# Side-chain replacements in a minibinder for bacterial ribonuclease P protein

Target, the protein component of bacterial ribonuclease P: MSQRNTFPKKLRLHNTRAIREVFEHGVYQSLGPIGVKYKMAEAKSSRFSISVKKKVGNAPCRNQIKRFIREAVRQERMYLNHAFDICFFVTNPPKYKLESAKVRHQVRRLFNDLNLEPIK

Starting binder: SKKRSEAMELFFKLAEFLSKNNAKTPQKLVQKTLRMFLRGKEGVLERARKVRENFEKHYAGKISKETAEKILALFEELEKAIEEYEKSQ

Predicted starting complex, target first:
């Protein structure tokens, strides 16, 4: 496995029951072509999952999208000072090319808004 | 702030409780109000009150009285927390 193709184990939300709770009961928000569902968790720290459907593109395309999201999370999760379970998903091909800087900016805004003292 | 955190926690608690009781339309309205709150939009308190009134009018009668009363109490707690936060700004 190449470096940074997956979240470190402590950041992974991979429990099927926990993921279902997020999708059934979580808050939805759009980050452009990336959908996000999230809820507060009782865990020590925030946990993350990423799902990119096969119809979005070929494997290199899907892996690039996953990489953009993972890097954004790693760089911006310091703004989360309450534990959340957060599921990122891309279901349909984006209508325009995703850019890493834009994905990072959108993730930062979401995480900052969820912070107890957001920076505005 | 502590007041912002308290309101935020009540938003998530209420949205989750509505979801678990199959009150999908009130859940969606609460989630939209939460997104307004997170973004710092004006009018959040007024919107929350309208969502509670909509719940009372259209949904409270479709579930047990006990559950409806719990939901209404959560709305009232949320509205107080939003008001306290807005006053502290």
């Amino acid at each position: 496995m190449s470096q940074r193709n997956t979240f470190p184990k402590k950041l992974r939300l991979h429990n099927t029951r926990a993921i279902r709770e997020v999708f059934e009961h979580g808050v939805y928000q759009s980050l452009g072509p990336i959908g996000v569902k999230y809820k507060m968790a009782e865990a020590k720290s925030s946990r993350f999952s990423i799902s990119v459907k096969k119809k979005v593109g070929n494997a290199p395309c899907r892996n690039q999208i996953k990489r953009f999201i993972r890097e954004a999370v790693r760089q911006e999760r310091m703004y989360l000072n309450h534990a959340f379970d957060i599921c990122f998903f891309v279901t349909n091909p984006p209508k325009y090319k995703l850019e890493s800087a834009k994905v990072r900016h959108q993730v930062r805004r979401l995480f900052n808004d969820l912070n107890l003292e957001p920076i505005k | 702030s502590k007041k912002r955190s308290e309101a935020m926690e009540l938003f998530f608690k209420l949205a989750e409780f509505l979801s678990k009781n199959n009150a999908k339309t009130p859940q969606k309205l609460v989630q939209k109000t939460l997104r307004m709150f997170l973004r710092g939009k004006e009018g959040v308190l007024e919107r929350a009150r309208k969502v509670r009134e909509n719940f009372e009018k259209h949904y409270a009668g479709k579930i047990s009285k006990e559950t409806a009363e719990k939901i209404l109490a959560l709305f009232e707690e949320l509205e107080k927390a939003i008001e306290e936060y807005e006053k502290s700004q």

All structures and effects on binding described here were computed from predicted models of the interface, and none was measured.

1. Glu9→Tyr + Ile63→Val in the binder was predicted to stabilize the complex. Position 9, in helix 1, lay against target Met40 before and after, and an aromatic ring plausibly suits that nonpolar neighbor better than a carboxylate does. Loop residue 63 had no lasting contact with the target in either form, which makes the tyrosine the likelier contributor, although neither replacement was tested alone. This mutant became the parent, the best design so far and the basis for further replacements.

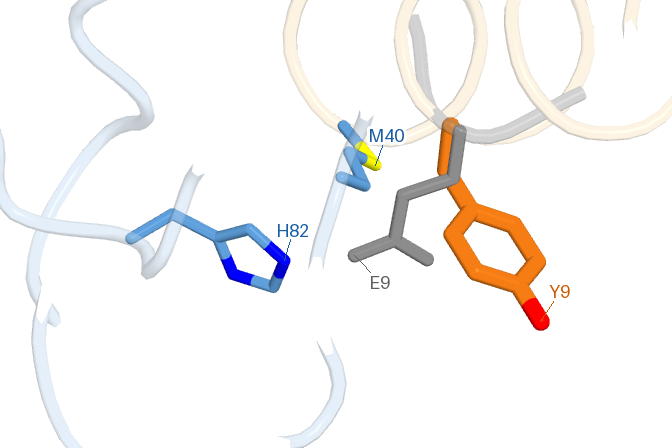
Binder Glu9→Tyr, with the old side chain in gray, the new one in orange, and target Met40 and His82 in blue. Here and below, any dashes link polar atoms that lie close in one sampled model; the text goes by what most predictions agree on, which may be fewer bonds.

2. With Met8→Leu + Ser19→Gly, the modelled interface deteriorated. Both positions lie in helix 1. Leucine kept the methionine's contact with target Leu116 but not with Leu114. Ser19 had hydrogen-bonded to target His25 and the backbone of Glu24, whereas glycine only grazed His25. Glycine lacks a hydroxyl and tends to loosen helices, so it may have been costly in both respects. The parent was kept.

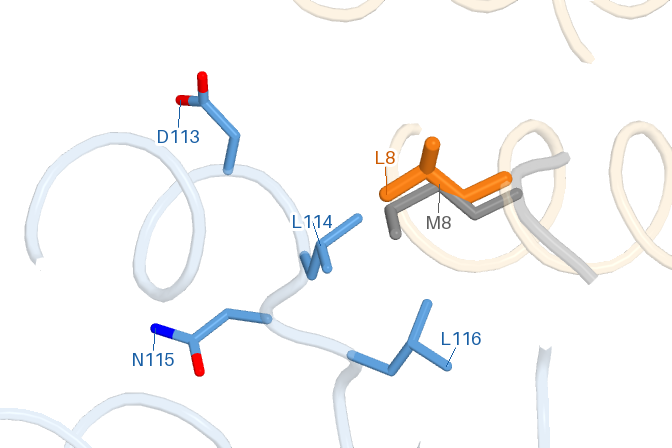
Met8→Leu beside target Asp113, Leu114, Asn115 and Leu116.

3. Tyr9→Trp + Glu16→Asp was expected to reduce affinity sharply. Tryptophan reached beyond target Met40 to His82, Leu116 and Ile119, and Asp16, further along helix 1, retained the salt bridge to target Lys39. However, binder Ser19 lost its hydrogen bond to the target's Glu24 backbone. Accommodating a larger ring or a shorter acid may have strained the fit, and touching more of the target did not earn this mutant a place as parent.

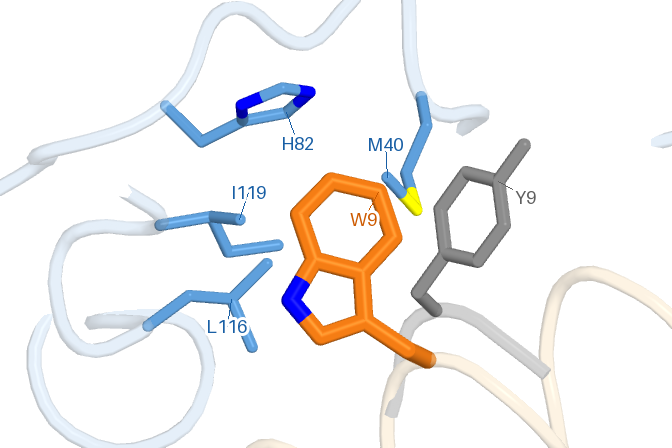
Tyr9→Trp with target Met40, His82, Leu116 and Ile119.

4. The helix 2 pair Lys24→Arg + Gln31→Ile was predicted to diminish binding and was set aside. Binder Lys24 had hydrogen-bonded to the backbone of target Glu24, but arginine found no stable partner. Isoleucine stayed against target Val27, though its hydrocarbon side chain could not reproduce the glutamine's bond to the Tyr28 backbone. Binder Leu34 also slipped off Val27, leaving several possible causes.

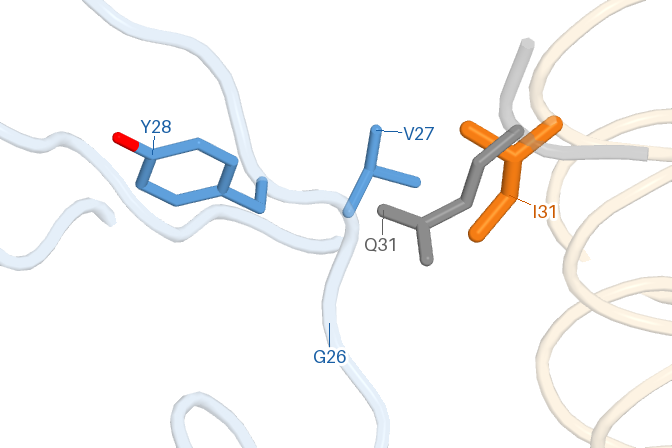
Gln31→Ile next to target Gly26, Val27 and Tyr28.

5. Phe12→Val + Glu16→Arg was predicted to destabilize the complex severely. The mutant could not be placed reliably on the target, so only the parent's contacts offer clues. There, Phe12 in helix 1 nestled among target Val27, Tyr38, Met40 and Phe84, while Glu16 paired with target Lys39. Valine would fill less of that hydrophobic patch, and arginine would bring a positive charge toward the lysine.

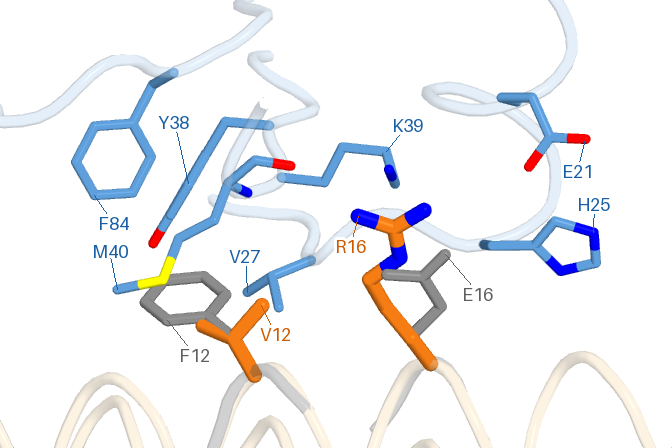
Phe12→Val + Glu16→Arg laid onto the parent's pose, near target residues including Val27, Tyr38, Lys39, Met40 and Phe84.

6. For Ser5→Tyr + Leu38→Ile, the expected affinity fell. Tyrosine, near the start of helix 1, still touched target Leu116 but lacked the serine's hydrogen bond to the Glu117 backbone, probably because its hydroxyl sits much farther from the main chain. Isoleucine in helix 2 rested on target Asp113 as leucine had. The missing bond is a reasonable explanation, but the altered branching at position 38 could also have mattered.

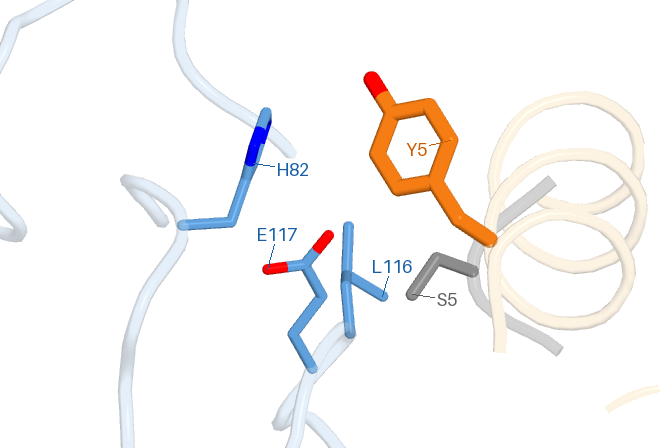
Ser5→Tyr with target His82, Leu116 and Glu117.

7. Leu38→Phe, made alone, was expected to enhance affinity. Both side chains lay against target Asp113, so no new partner accounts for the gain. The broad, flat ring may simply have covered that part of the target's helix more closely. Here the credit does belong to a single replacement, and Phe38 was carried forward in the new parent.

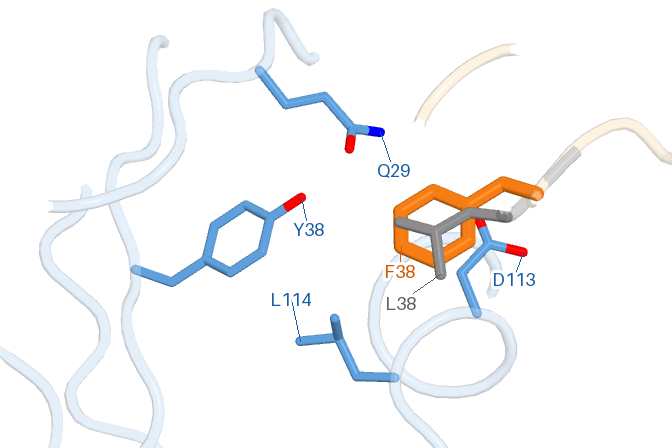
Leu38→Phe among target Gln29, Tyr38, Asp113 and Leu114.

8. Phe12→Val + Gln27→Asn made the modelled interface deteriorate. Valine touched target Tyr38, Lys39 and Phe84 but gave up the ring's contacts with Val27, Met40 and Leu114. In helix 2, the shorter Asn27 lost the glutamine's hydrogen bond to the backbone of target Gly26. The binder also shifted, and its Arg4 exchanged bonds to the target backbone for a salt bridge with Asp113. Either shortened side chain could have prompted the move, and neither was retained.

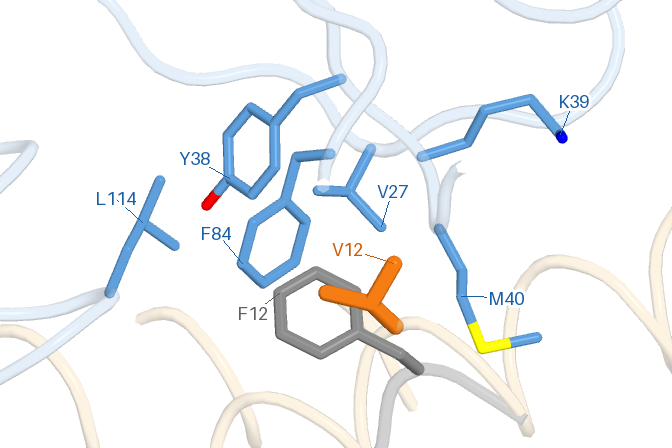
Phe12→Val with target Val27, Tyr38, Lys39, Met40, Phe84 and Leu114.

9. Tyr9→Phe + Ser19→Asn was predicted to diminish binding greatly, and no dependable arrangement of the complex emerged. In the parent, Tyr9 leaned on target Met40 and Ile119, and Ser19 bonded to target His25 and the Glu24 backbone. Phenylalanine preserves the ring, whereas asparagine changes both reach and hydrogen-bond geometry. That casts more suspicion on position 19, without excluding a role for the tyrosine hydroxyl.

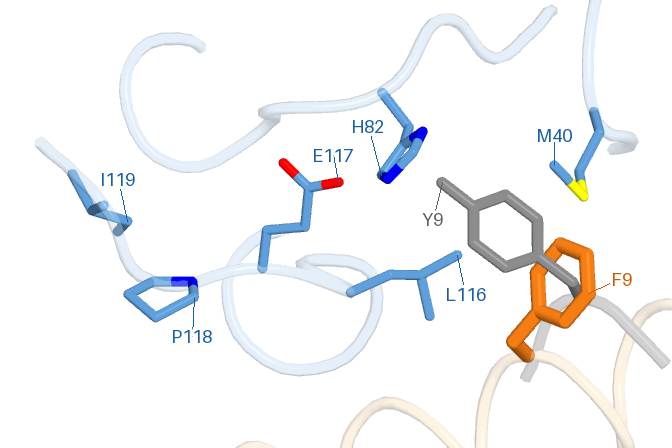
Tyr9→Phe near target Met40, His82 and the stretch from Leu116 to Ile119.

10. With Met8→Val + Gln31→Ser, the modelled interface improved. Valine kept contact with target Leu116 but not Leu114, and serine stayed on target Val27 without the bond to the Tyr28 backbone. Meanwhile, binder Phe38 gained contact with Leu114, and binder Lys2 with target Glu117. Smaller side chains may have let the helices settle more favorably, though their separate shares are unknown. Both replacements passed into the parent.

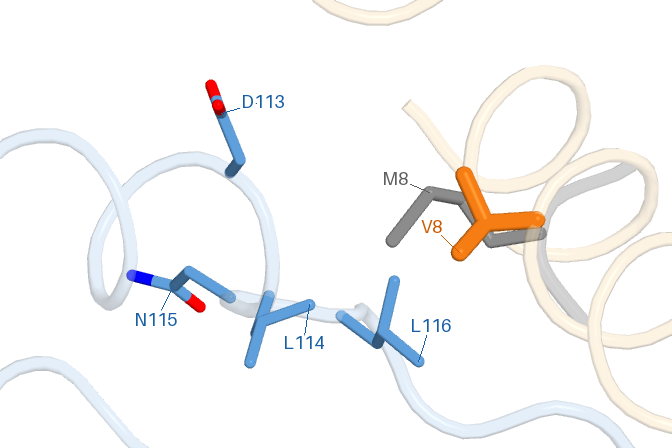
Met8→Val alongside target Asp113, Leu114, Asn115 and Leu116.

11. Lys2→Arg left predicted binding essentially unchanged. At this end of helix 1, the backbone hydrogen bond to target Glu117 survived, as one might expect of a bond that does not use the binder's side chain. The lysine's additional packing against Glu117 disappeared at no evident cost. The parent kept Lys2.

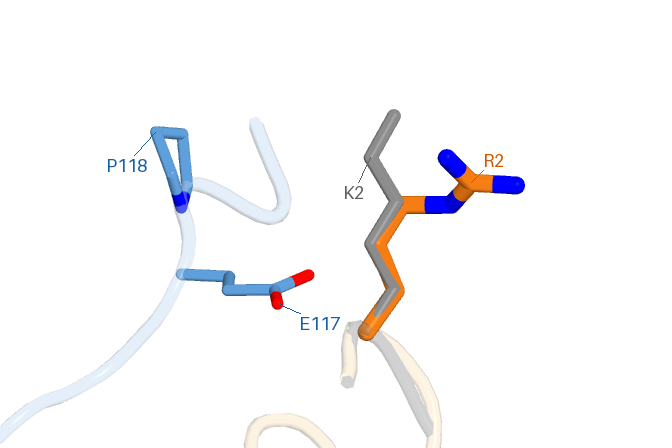
Lys2→Arg beside target Glu117 and Pro118.

12. Arg4→Ser + Phe12→Val was expected to reduce affinity markedly. From helix 1, Arg4 had donated hydrogen bonds to the backbone of target Asp113 and Asn115, while the much shorter serine made no persistent contact. Val12 remained in the patch around target Tyr38, Met40 and Phe84 but no longer reached Val27 or Leu114. Weakening a polar anchor and a hydrophobic one together may explain the size of the loss.

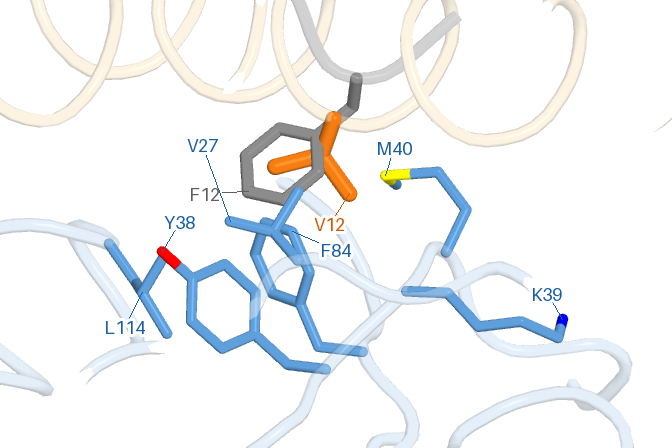
Phe12→Val amid target Val27, Tyr38, Lys39, Met40, Phe84 and Leu114.

13. On its own, Phe12→Trp was predicted to destabilize the complex. The indole added a hydrogen bond to target Tyr38 and a contact with Leu116, but it left Val27, and binder Arg4 lost its bond to the backbone of target Asn115. Taken with the valine mutants, this suggests that the patch favors the particular size and shape of phenylalanine, which stayed in the parent.

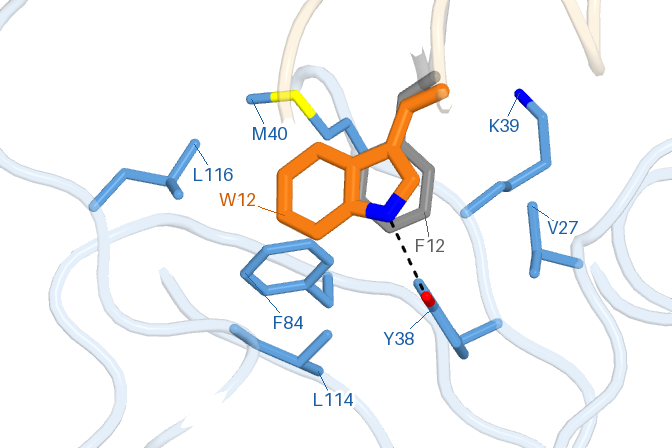
Phe12→Trp with target residues including Val27, Tyr38, Met40, Phe84, Leu114 and Leu116.

14. The modelled interface deteriorated badly with Glu16→Tyr + Ser19→His. Tyrosine lay against target His25 and could not maintain the salt bridge to Lys39. His19 still bonded to the target's Glu24 backbone and touched His25, but lost the hydrogen bond to the latter. Binder Lys20, Lys24 and Gln27 also lost their holds on this region. Crowding by the new rings may have compounded the missing charge pair.

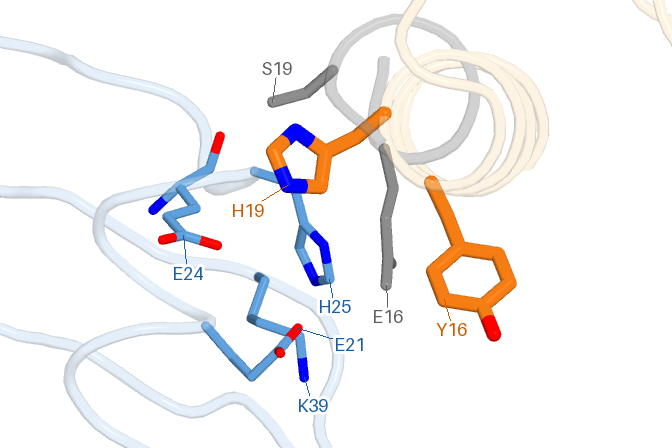
Glu16→Tyr + Ser19→His near target Glu21, Glu24, His25 and Lys39.

15. Phe12→Leu + Glu16→Lys was predicted to diminish binding steeply. The binder's position was too uncertain for new contacts to be read. Leucine is hydrophobic but lacks the aromatic face that had met target Tyr38 and Phe84, and lysine would turn the attraction to target Lys39 into repulsion. With that charge reversal present, the mutant says little about leucine itself.

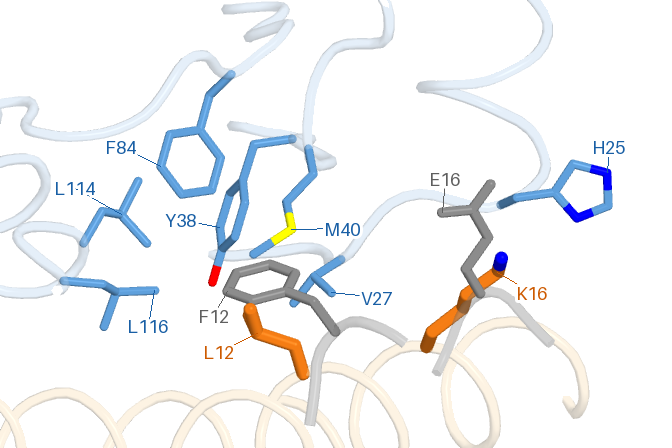
Phe12→Leu + Glu16→Lys with target residues including His25, Val27, Tyr38, Met40 and Phe84.

16. For Ser19→Thr + Lys24→Leu, a large drop in affinity was expected. Threonine still touched target His25, yet despite its hydroxyl it formed neither of the serine's hydrogen bonds, perhaps because the added methyl group changed its orientation. Leucine could not replace the lysine's bond to the backbone of target Glu24. Both binder positions had therefore let go of the same piece of target backbone.

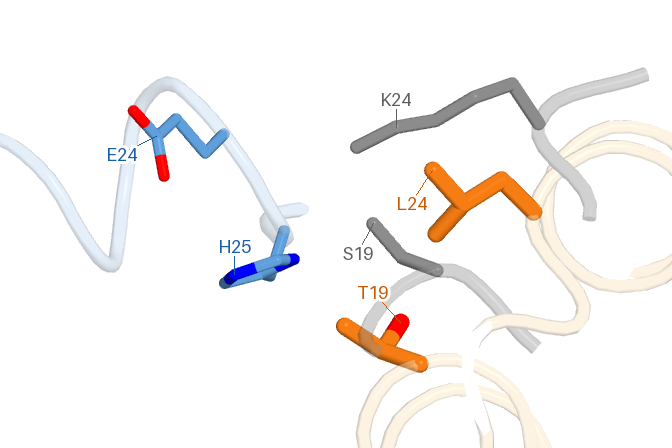
Ser19→Thr + Lys24→Leu beside target Glu24 and His25.

17. Glu6→Asp + Ser31→Asn was predicted to destabilize the complex strongly. Glu6 in helix 1 had only brushed target Ile119, and aspartate had no regular partner. Asn31 sat on target Val27 as serine had. These modest contact changes do not explain so large an effect. Aspartate and asparagine are both relatively poor helix formers, which may have contributed.

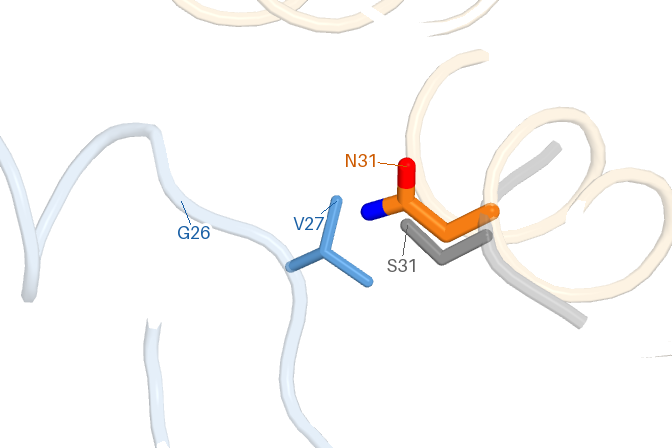
Ser31→Asn next to target Gly26 and Val27.

18. Gln27→Leu + Leu34→Ala was expected to reduce affinity drastically, and the prediction gave no trustworthy placement of the binder. In the parent, Gln27 bonded to the backbone of target Gly26 while Leu34 covered the adjacent Val27. A leucine side chain cannot make that bond, and alanine offers little nonpolar surface, so helix 2 may have lost much of its grip.

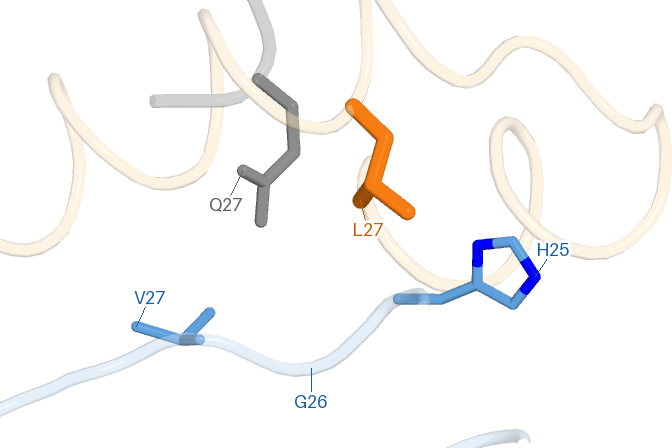
Gln27→Leu with target His25, Gly26 and Val27.

19. With Glu16→Lys + Arg39→Leu, predicted binding diminished greatly, and the complex had no well-defined geometry. Binder Arg39 in helix 2 had been close to target Arg109, so leucine could in principle have relieved a repulsion. Any such benefit was outweighed, plausibly by putting a positive residue where Glu16 had paired with target Lys39. The parent stood.

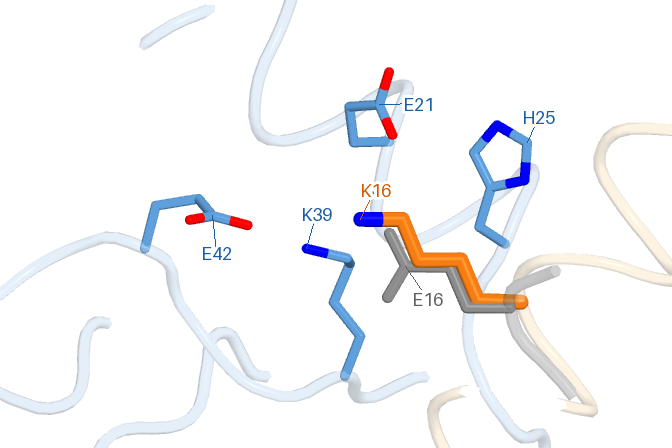
Glu16→Lys near target Glu21, His25, Lys39 and Glu42.

The best design overall was mutant 10, which carried Met8→Val + Glu9→Tyr + Gln31→Ser + Leu38→Phe + Ile63→Val. Its interface was modelled with confidence, and it was predicted to bind far better than the starting binder.

Final binder: SKKRSEAVYLFFKLAEFLSKNNAKTPQKLVSKTLRMFFRGKEGVLERARKVRENFEKHYAGKVSKETAEKILALFEELEKAIEEYEKSQ

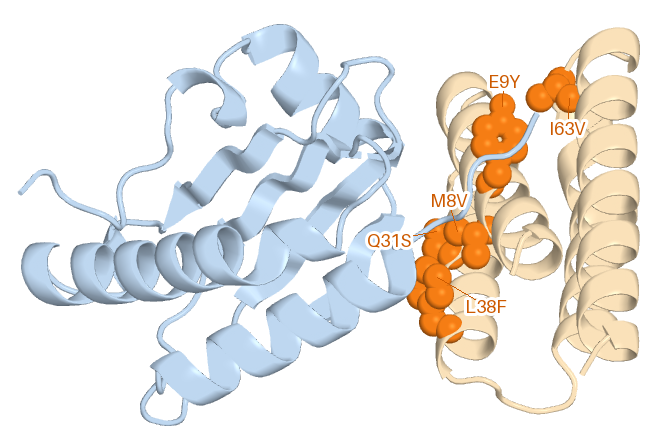
The whole final complex, with the target in pale blue, the binder in pale orange and the side chains that differ from the start as orange spheres.

For this target, the predictions favor a binder with a closely fitted hydrophobic center. Binder Phe12 meets target Val27, Tyr38, Met40, Phe84 and Leu114. Tryptophan there fared worse on its own, as did every pair that included valine or leucine at that position. Phenylalanine is also preferred to leucine at binder position 38, against target Asp113 and Leu114. Binder Tyr9 on target Met40, Val8 on target Leu116 and Ser31 on target Val27 belong to the favored combination, although each arrived with another replacement.

Around that center, the models favor polar side chains with the right reach, many of them bonding to the target's backbone. Binder Arg4 reaches target Asp113 and Asn115, and binder Ser5 reaches target Glu117. At the other end, binder Ser19, Lys24 and Gln27 hold the target stretch from Glu24 to Gly26, with the binder's nonpolar Leu34 on the neighboring Val27. Binder position 16 appears to want glutamate opposite target Lys39, since every mutant that changed it fared far worse, even with aspartate. All of these preferences are inferred from paired replacements.

The predictions argue against a positive charge at binder position 16, a different size at 12, substitutes for the small hydroxyl side chain at 19, and shortening the residues that reach the target's backbone. They also caution against adding bulk merely to touch more of the target, because new contacts often came with the loss of hydrogen bonds elsewhere.